Recognition of Mini-Ribonuclease 3 by a Helical Minibinder

The most distinctive feature of this site is a tyrosine, a broad aromatic ring with a polar hydroxyl, set on a helical surface where greasy and charged residues lie side by side. The surface belongs to mini-ribonuclease 3 from a Bacillota bacterium, an enzyme that cuts double-stranded RNA. The binder is a small protein of three helices. Its structures and its binding outcomes alike were computed; none was measured.

Target sequence: MSPEKVARLSPLALAYIGDAVFELYVRRRLLAGPECSQAGLHRQAVARVRASAQAEALRRCRGELTAEEADIARRGRNARTSVPRGADVADHHAGTAFEALLGFLYLSGRRERLLEIMQLAYNMPEDER
Starting binder sequence: MSKERKETVRETFDAFVEVDDFTSPEERELFLEALLDAMIRKNPEFKDEFKKLFREWKKERFS

Here is the predicted structure of the unmutated complex.
Amino acid sequence: MSPEKVARLSPLALAYIGDAVFELYVRRRLLAGPECSQAGLHRQAVARVRASAQAEALRRCRGELTAEEADIARRGRNARTSVPRGADVADHHAGTAFEALLGFLYLSGRRERLLEIMQLAYNMPEDER
Amino acid sequence: MSKERKETVRETFDAFVEVDDFTSPEERELFLEALLDAMIRKNPEFKDEFKKLFREWKKERFS
Repeated sequence: MSPEKVARLSPLALAYIGDAVFELYVRRRLLAGPECSQAGLHRQAVARVRASAQAEALRRCRGELTAEEADIARRGRNARTSVPRGADVADHHAGTAFEALLGFLYLSGRRERLLEIMQLAYNMPEDER
Repeated sequence: MSKERKETVRETFDAFVEVDDFTSPEERELFLEALLDAMIRKNPEFKDEFKKLFREWKKERFS
């Protein structure tokens, strides 16, 4: 789809797509890696896809975002989602911004940029130890 | 669920399959189920309505 058409989709639609795309990317990478238990795979997936991890990933790439990408992320931050009780509100909104960015890149066919950002996010939990 | 949100949900599924980045019908179904799960994670209050809309959309698209 053209970037202009994709940018006109609801930020919520972009976040839904980005959430799904990133979840599948993470799980596929984990399954292709060293063998581990189902519980181990789940724990590693959660560490990468939870809102706080996505918020940190967005923070790390913020200085490298184009104006177009930053605008999509800003719209995603403002999307109307249900914030879980007890959740960090800022992390939740930043995570949604990250997901909207991924959804935009996916639908726009910007495959190399999408993979670059997802790879940064995937490798990040090693840095937080 | 509002009429506007129902339209957003259908547009989301349509946009996702329009990209057509799937190697098989089985892979497409896996991705669509992941998309349904993402919708439920973001708005768990609409879980049953998301599932109903997904079933209806699939029948319209692939019957």

The tyrosine is the target's Y16. In the starting design, the binder's helix 1 laid T12 against it, and helix 2 surrounded it with L35, A38, M39 and K42. K42 also formed salt bridges with the target's acids D19 and E99. Further along helix 2, the binder's F31 covered the target's L24 and R28, while E27 paired with R28. On helix 1, the binder's A15, F16 and V19 met the target's Y106 and L107, and in the loop that follows, D21 paired with R111. This design was the first template; each variant below is compared with the template of its moment.

1. The first variant combined F16L on helix 1, E27F on helix 2 and N43Q in the loop after helix 2. F16L/E27F/N43Q was predicted to leave the hold of the binder on the target far looser than the template's, and the template was kept. F16 had packed on the target's Y106, E27 had formed a salt bridge with R28, and N43 had hydrogen-bonded to Y16 and S82. The variant could not be placed reliably, so its new contacts are unknown. A likely factor is that phenylalanine at 27 has no charge to offer R28, though the mutations were not separated.

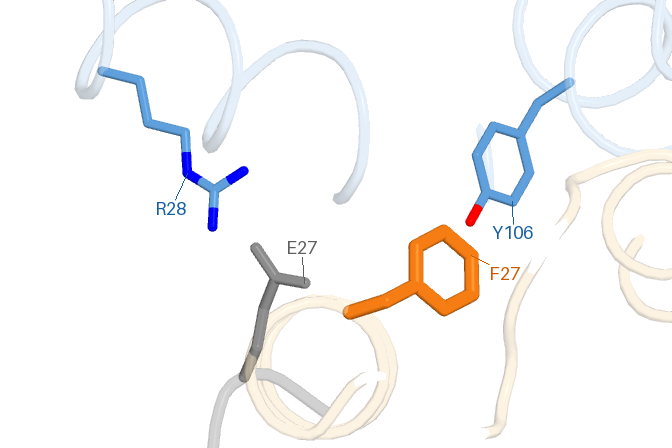
Close-up of E27F laid onto the earlier design's pose, with the old side chain gray, the new one orange, and the target's R28 and Y106 blue. The close-ups each come from a single predicted structure, whose polar contacts are dashed; some don't hold up in repeat predictions, and the text doesn't count them.

2. The next variant carried E18D on helix 1, A38H on helix 2 and F50W on helix 3. All told, E18D/A38H/F50W was predicted to bind the target far more weakly, and the template stayed. E18 had packed on the target's M1, and A38 had nestled against Y16, D19 and A20, while F50 only grazed Y16. No trustworthy arrangement emerged for the variant. Histidine is much larger than alanine, so crowding at 38 may have contributed.

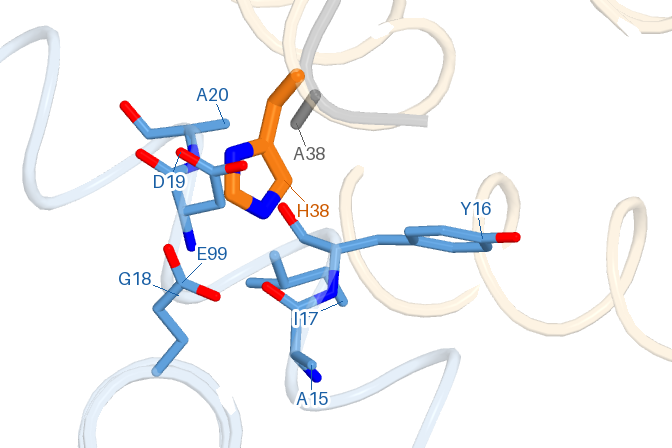
Close-up of A38H laid onto the earlier design's pose, with the target's Y16, D19 and A20 among the residues drawn.

3. This variant joined E4R and T8I on helix 1 with F31Y on helix 2. For E4R/T8I/F31Y, the predicted strength of binding grew, and the variant became the new template. Position 4 had no steady contact before or after. At position 8, threonine had packed on the target's A13, whereas isoleucine packed on S10. Y31 kept the packing of F31 on the target's L24 and R28 and added a hydrogen bond to R28. That bond, which phenylalanine cannot make, plausibly helped, although the gain belongs to the set. One feature ran the other way: the binder's R5 now lay near the like-charged R80.

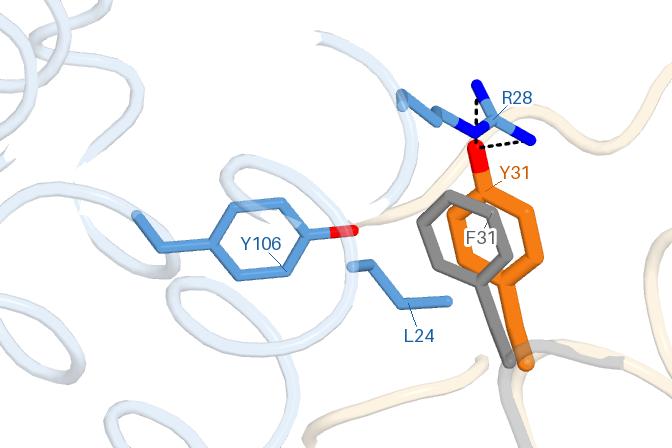
Close-up of F31Y, with the target's L24, R28 and Y106.

4. Here V19S on helix 1 was combined with A38Y and K42W on helix 2. V19S/A38Y/K42W was predicted to leave the binder's hold on the target far looser than the template's, so the template was unchanged. V19 had packed on the target's Y106 and L107, and A38 on D19 and A20. K42 had packed around Y16, paired with D19 and E99, and made a backbone hydrogen bond with S82. The variant's own contacts could not be assigned with confidence. Tryptophan lacks the positive charge that K42 had held toward the two acids, which may account for part of the loss.

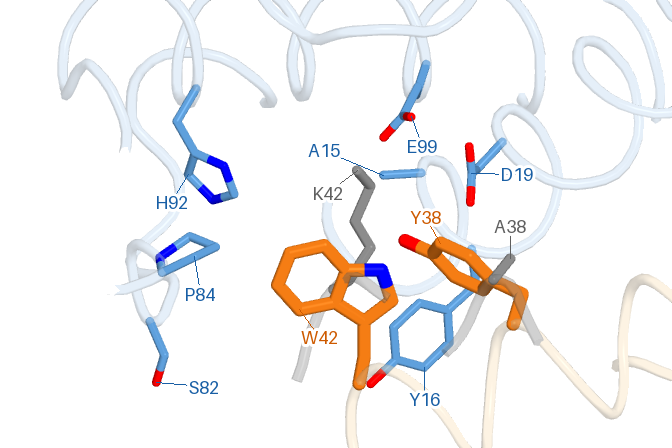
Close-up of K42W and A38Y, with the target's Y16, D19, S82 and E99 among the residues drawn.

5. The next set was T12D and F16L on helix 1 with K42E on helix 2. All told, T12D/F16L/K42E was predicted to bind the target far more weakly, and the template remained. T12 had packed on the target's A13, Y16 and I17, and F16 on I17 and Y106. The replacements had no dependable position. At 42, the mutation turned a positive charge into a negative one opposite the target's D19 and E99, so repulsion is a reasonable inference, but the other mutations may also have cost something.

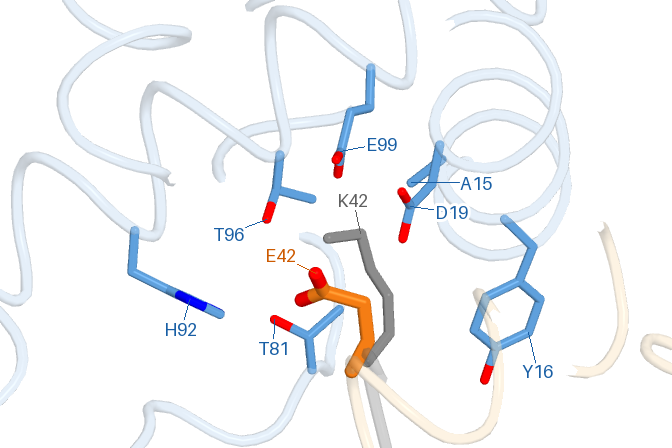
Close-up of K42E laid onto the earlier design's pose, with the target's Y16, D19 and E99 among the residues drawn.

6. This variant held I8K on helix 1, L35F on helix 2 and E45H in the loop beyond it. For I8K/L35F/E45H, the predicted strength of binding shrank greatly, and the template was retained. I8 had packed on the target's S10, L35 on Y16, I17 and A20, and E45 had hydrogen-bonded to S82. What the new side chains touched could not be settled. Phenylalanine is as greasy as leucine but bulkier, so fit rather than polarity may have been the difficulty at 35; the set does not isolate it.

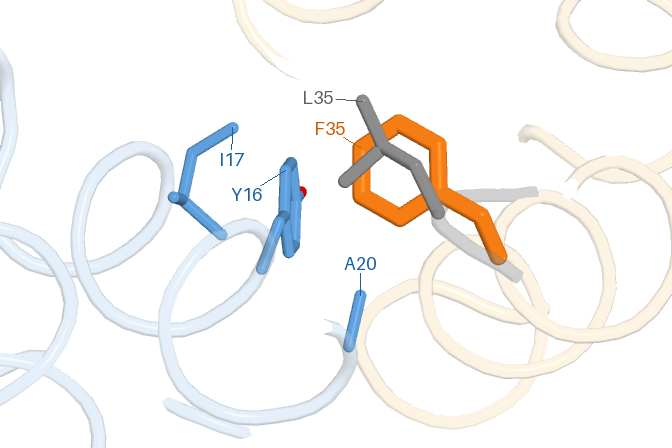
Close-up of L35F, with the target's Y16, I17 and A20.

7. Three mutations came next: T12A on helix 1, and L30E and K42H on helix 2. T12A/L30E/K42H was predicted to leave the binder's hold on the target tighter than the template's, and it became the new template. A12 still packed on the target's A13 and I17 but no longer on Y16. E30, where leucine had made no steady contact, packed on L24 and formed a salt bridge with R28. H42 stayed against Y16 and exchanged the lysine's salt bridges for hydrogen bonds to D19 and E99. Elsewhere, E11 gained packing on L9 and a hydrogen bond to the backbone of S10, while N43 and E45 lost their hydrogen bonds to Y16 and S82. The new pairing of opposite charges at E30 is a plausible contributor, but credit cannot be divided.

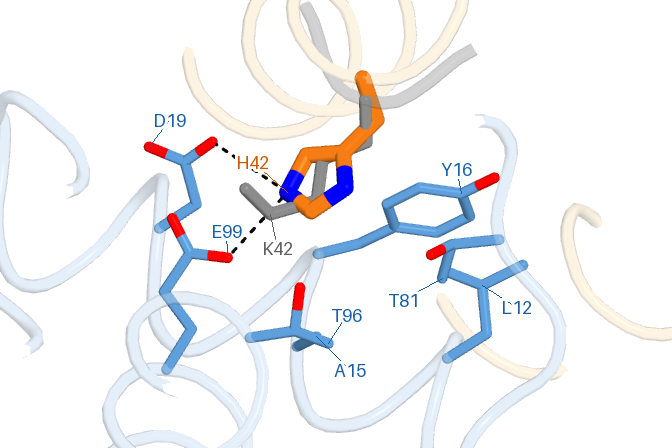
Close-up of K42H, with the target's Y16, D19 and E99 among the residues drawn.

8. The next variant contained V17I on helix 1, F46H in the loop before helix 3 and F62L on helix 3. All told, V17I/F46H/F62L was predicted to bind the target about as strongly as the template, which was kept. None of these positions had a steady contact with the target before or after mutation, which fits the small effect. Nearby, the binder's V19 gained packing on M1 and R5 on L12, while Y31 lost its packing on R28.

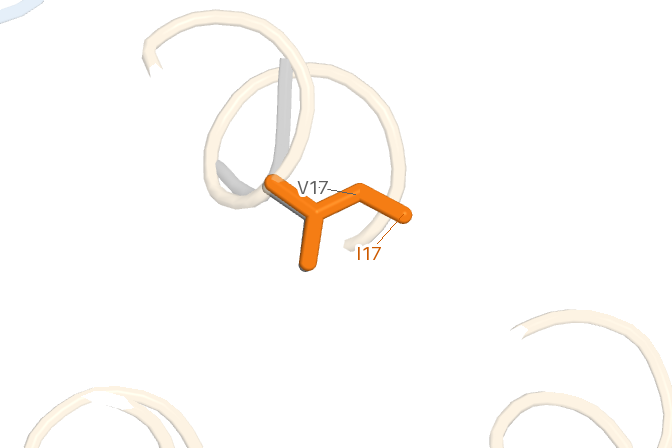
Close-up of V17I, with no target residue near enough to be drawn.

9. V9A on helix 1 was then joined by K51R and F62L on helix 3. For V9A/K51R/F62L, the predicted strength of binding shrank greatly, and the template stood. The contacts do not readily explain the size of the drop. A9 packed on the target's Y16, which V9 had only brushed, and positions 51 and 62 touched nothing steadily. F16, however, lost its packing on I17 and V21, and E18 lost a salt bridge with K5. F62L had also been present in the preceding variant, with little predicted effect there.

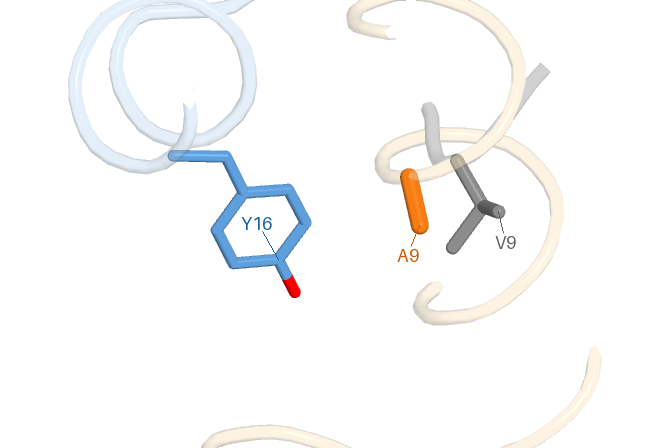
Close-up of V9A, with the target's Y16.

10. V9A returned, now with D37N on helix 2 and N43L in the following loop. V9A/D37N/N43L was predicted to leave the hold on the target far looser than the template's, so the template did not change. A9 again packed on the target's Y16, position 37 remained without steady contact, and L43 grazed Y16 much as N43 had. Farther away, D21 lost its salt bridge with R111 and Y31 its hydrogen bond to R28. Those polar losses may have contributed, but nothing at the mutated positions themselves accounts for the result.

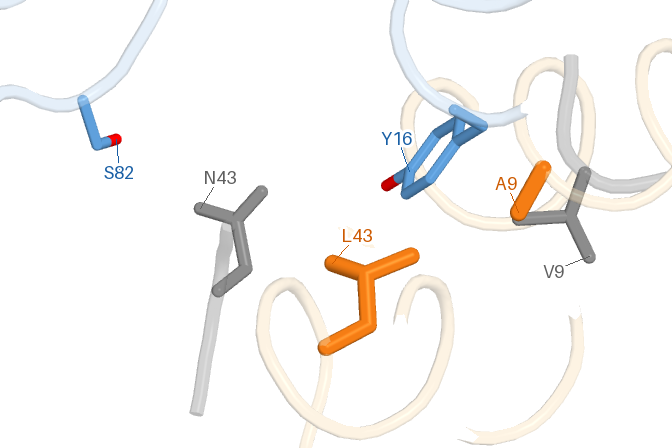
Close-up of N43L and V9A, with the target's Y16 and S82.

11. This variant placed Y31F and L35P on helix 2 and N43Y in the loop after it. All told, Y31F/L35P/N43Y was predicted to bind the target far more weakly, leaving the template in place. Y31 had packed on the target's L24 and R28 and hydrogen-bonded to R28; L35 had covered Y16, I17 and A20. The variant's contacts were too uncertain to read. Proline commonly disrupts the interior of a helix, which makes L35P a strong suspect, though not a proven one.

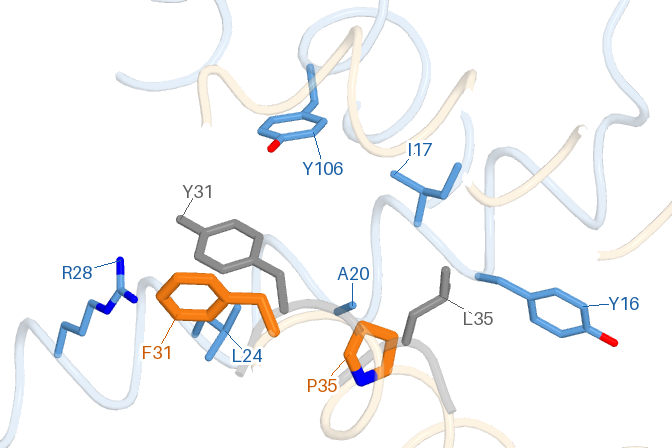
Close-up of Y31F and L35P laid onto the earlier design's pose, with the target's Y16, I17, A20, L24 and R28 among the residues drawn.

12. F16V on helix 1, A38W on helix 2 and E45D in the adjoining loop made up the next variant. For F16V/A38W/E45D, the predicted strength of binding fell steeply, and the template was held. F16 had packed on the target's I17, V21 and Y106, A38 on Y16, D19 and A20, while E45 barely reached S82. The altered interface was left unresolved. Valine is smaller than phenylalanine and has no aromatic ring, so it probably could not fill the same space between those residues.

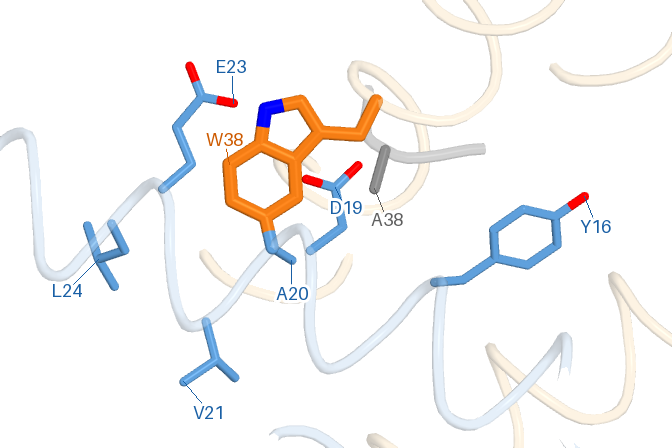
Close-up of A38W, with the target's Y16, D19 and A20 among the residues drawn.

13. Next came R5K and A15Q on helix 1 with H42S on helix 2. R5K/A15Q/H42S was predicted to leave the binder's hold on the target far looser than the template's, and the template persisted. R5 had hydrogen-bonded to the target's Y16, A15 had packed on L107, and H42 had packed on Y16 while hydrogen-bonding to D19 and E99. No firm contacts could be given for the replacements. Serine is polar but much smaller than histidine, and may have been too short to replace it.

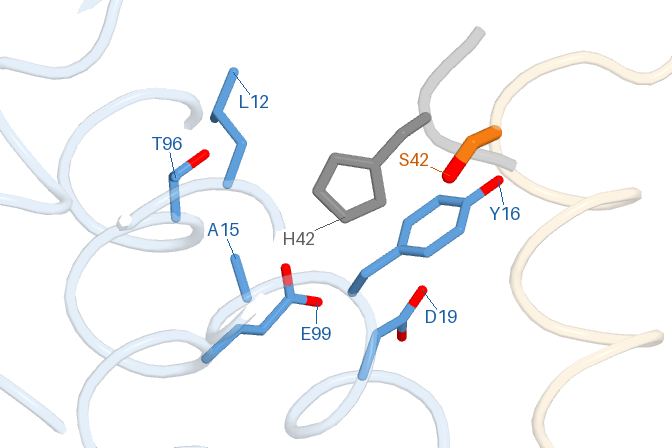
Close-up of H42S, with the target's Y16, D19 and E99 among the residues drawn.

14. The following set was V19F on helix 1, A38K on helix 2 and E45H in the loop. All told, V19F/A38K/E45H was predicted to bind the target far more weakly, and the template was carried on. V19 had packed on the target's Y106 and L107, and A38 on Y16, D19 and A20. The new side chains could not be located with any assurance. Both phenylalanine and lysine are larger than the residues they replaced, so crowding is a fair inference, without showing which mutation mattered more.

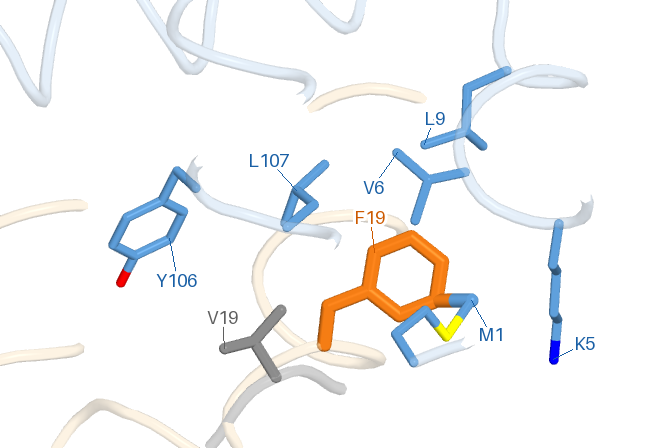
Close-up of V19F, with the target's M1, L9, Y106 and L107 among the residues drawn.

15. A12M on helix 1, R41N on helix 2 and F50L on helix 3 were combined next. For A12M/R41N/F50L, the predicted strength of binding dropped sharply, and the template was not replaced. A12 had packed on the target's A13 and I17; R41 had formed a salt bridge with D19 and packed on E23; F50 had only skimmed Y16. The variant's interface remained indistinct. Asparagine carries no charge, so loss of the attraction between R41 and D19 is one likely cost.

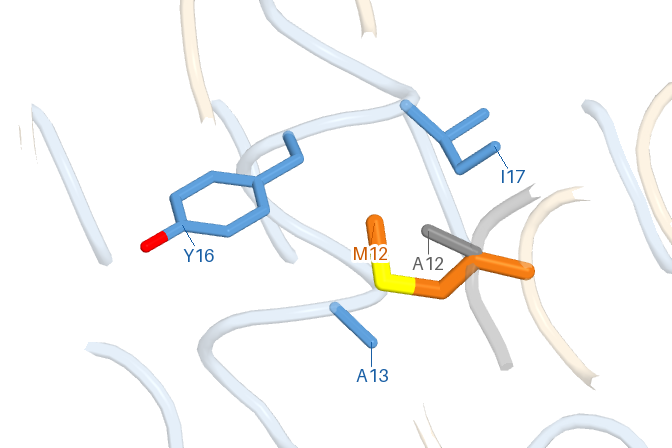
Close-up of A12M, with the target's A13, Y16 and I17.

16. This variant united I8Q and A15Y on helix 1 with F22I in the loop before helix 2. I8Q/A15Y/F22I was predicted to leave the binder's hold on the target far looser than the template's, so the template continued. Y15 packed on the target's M1 and L9 as well as L107, yet this added contact did not bring a predicted gain. Q8 hydrogen-bonded to S10 but lost the packing of I8 on L12 and A13, and E11 lost its contacts with L9 and S10. Polar glutamine is a poorer match than isoleucine for the greasy L12 and A13, which may be part of the reason.

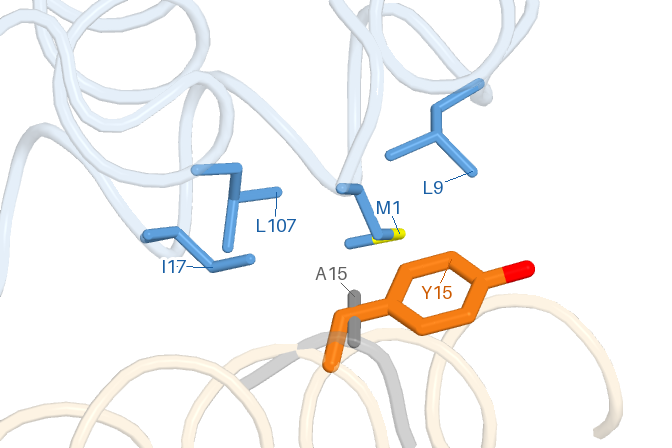
Close-up of A15Y, with the target's M1, L9, I17 and L107.

17. The last variant brought together D21M and F22G in the loop between helices 1 and 2 and S63G at the end of the chain. All told, D21M/F22G/S63G was predicted to bind the target no differently, to within a small margin, and the template was kept. D21 lost its salt bridge with the target's R111, and F22 its faint touch on Y106; S63 had no steady contact to lose. The pairing with R111 therefore appears to have contributed little to predicted binding.

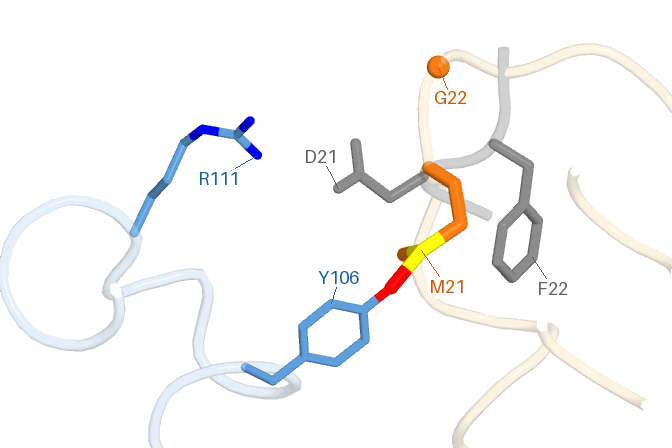
Close-up of D21M and F22G, with the target's Y106 and R111.

The overall best design was the template set by T12A/L30E/K42H, which also carried E4R/T8I/F31Y. It was predicted to bind far more strongly than the starting design.

Final binder sequence: MSKRRKEIVREAFDAFVEVDDFTSPEEREEYLEALLDAMIRHNPEFKDEFKKLFREWKKERFS

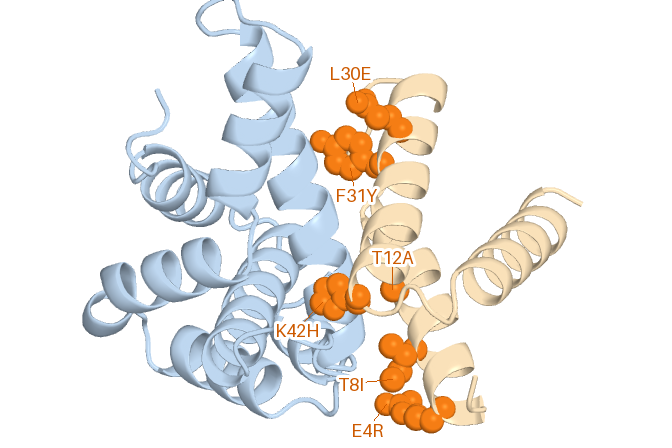
The whole final complex, with the target pale blue, the binder pale orange, and the side chains that differ from the starting design shown as orange spheres.

What this target wants from a binder, as far as the predictions go, is a close-fitting helix 2 over Y16 and a largely greasy helix 1 beside it. On helix 2, the predictions favor alanine at 38, where every larger replacement came in a much weaker set, and leucine at 35. Position 42 favors lysine or histidine, which can answer the target's D19 and E99; tryptophan, glutamate and serine all accompanied large losses. Near R28, they favor acids at 27 and 30 and tyrosine at 31, and near D19 an arginine at 41.

On helix 1, the predictions favor isoleucine at 8, a small uncharged residue at 12, alanine at 15, phenylalanine at 16 and valine at 19. Valine at 9 also seems worth keeping, though its contacts do not say why. The loop positions 21 and 22 look more permissive, since losing their contacts together changed little. What to avoid is bulk at 12, 15 and 38, negative charge at 12 and 42, polar residues at 8, and proline within helix 2. Because the mutations were always made in sets, each of these preferences is an inference about one position, not an isolated result.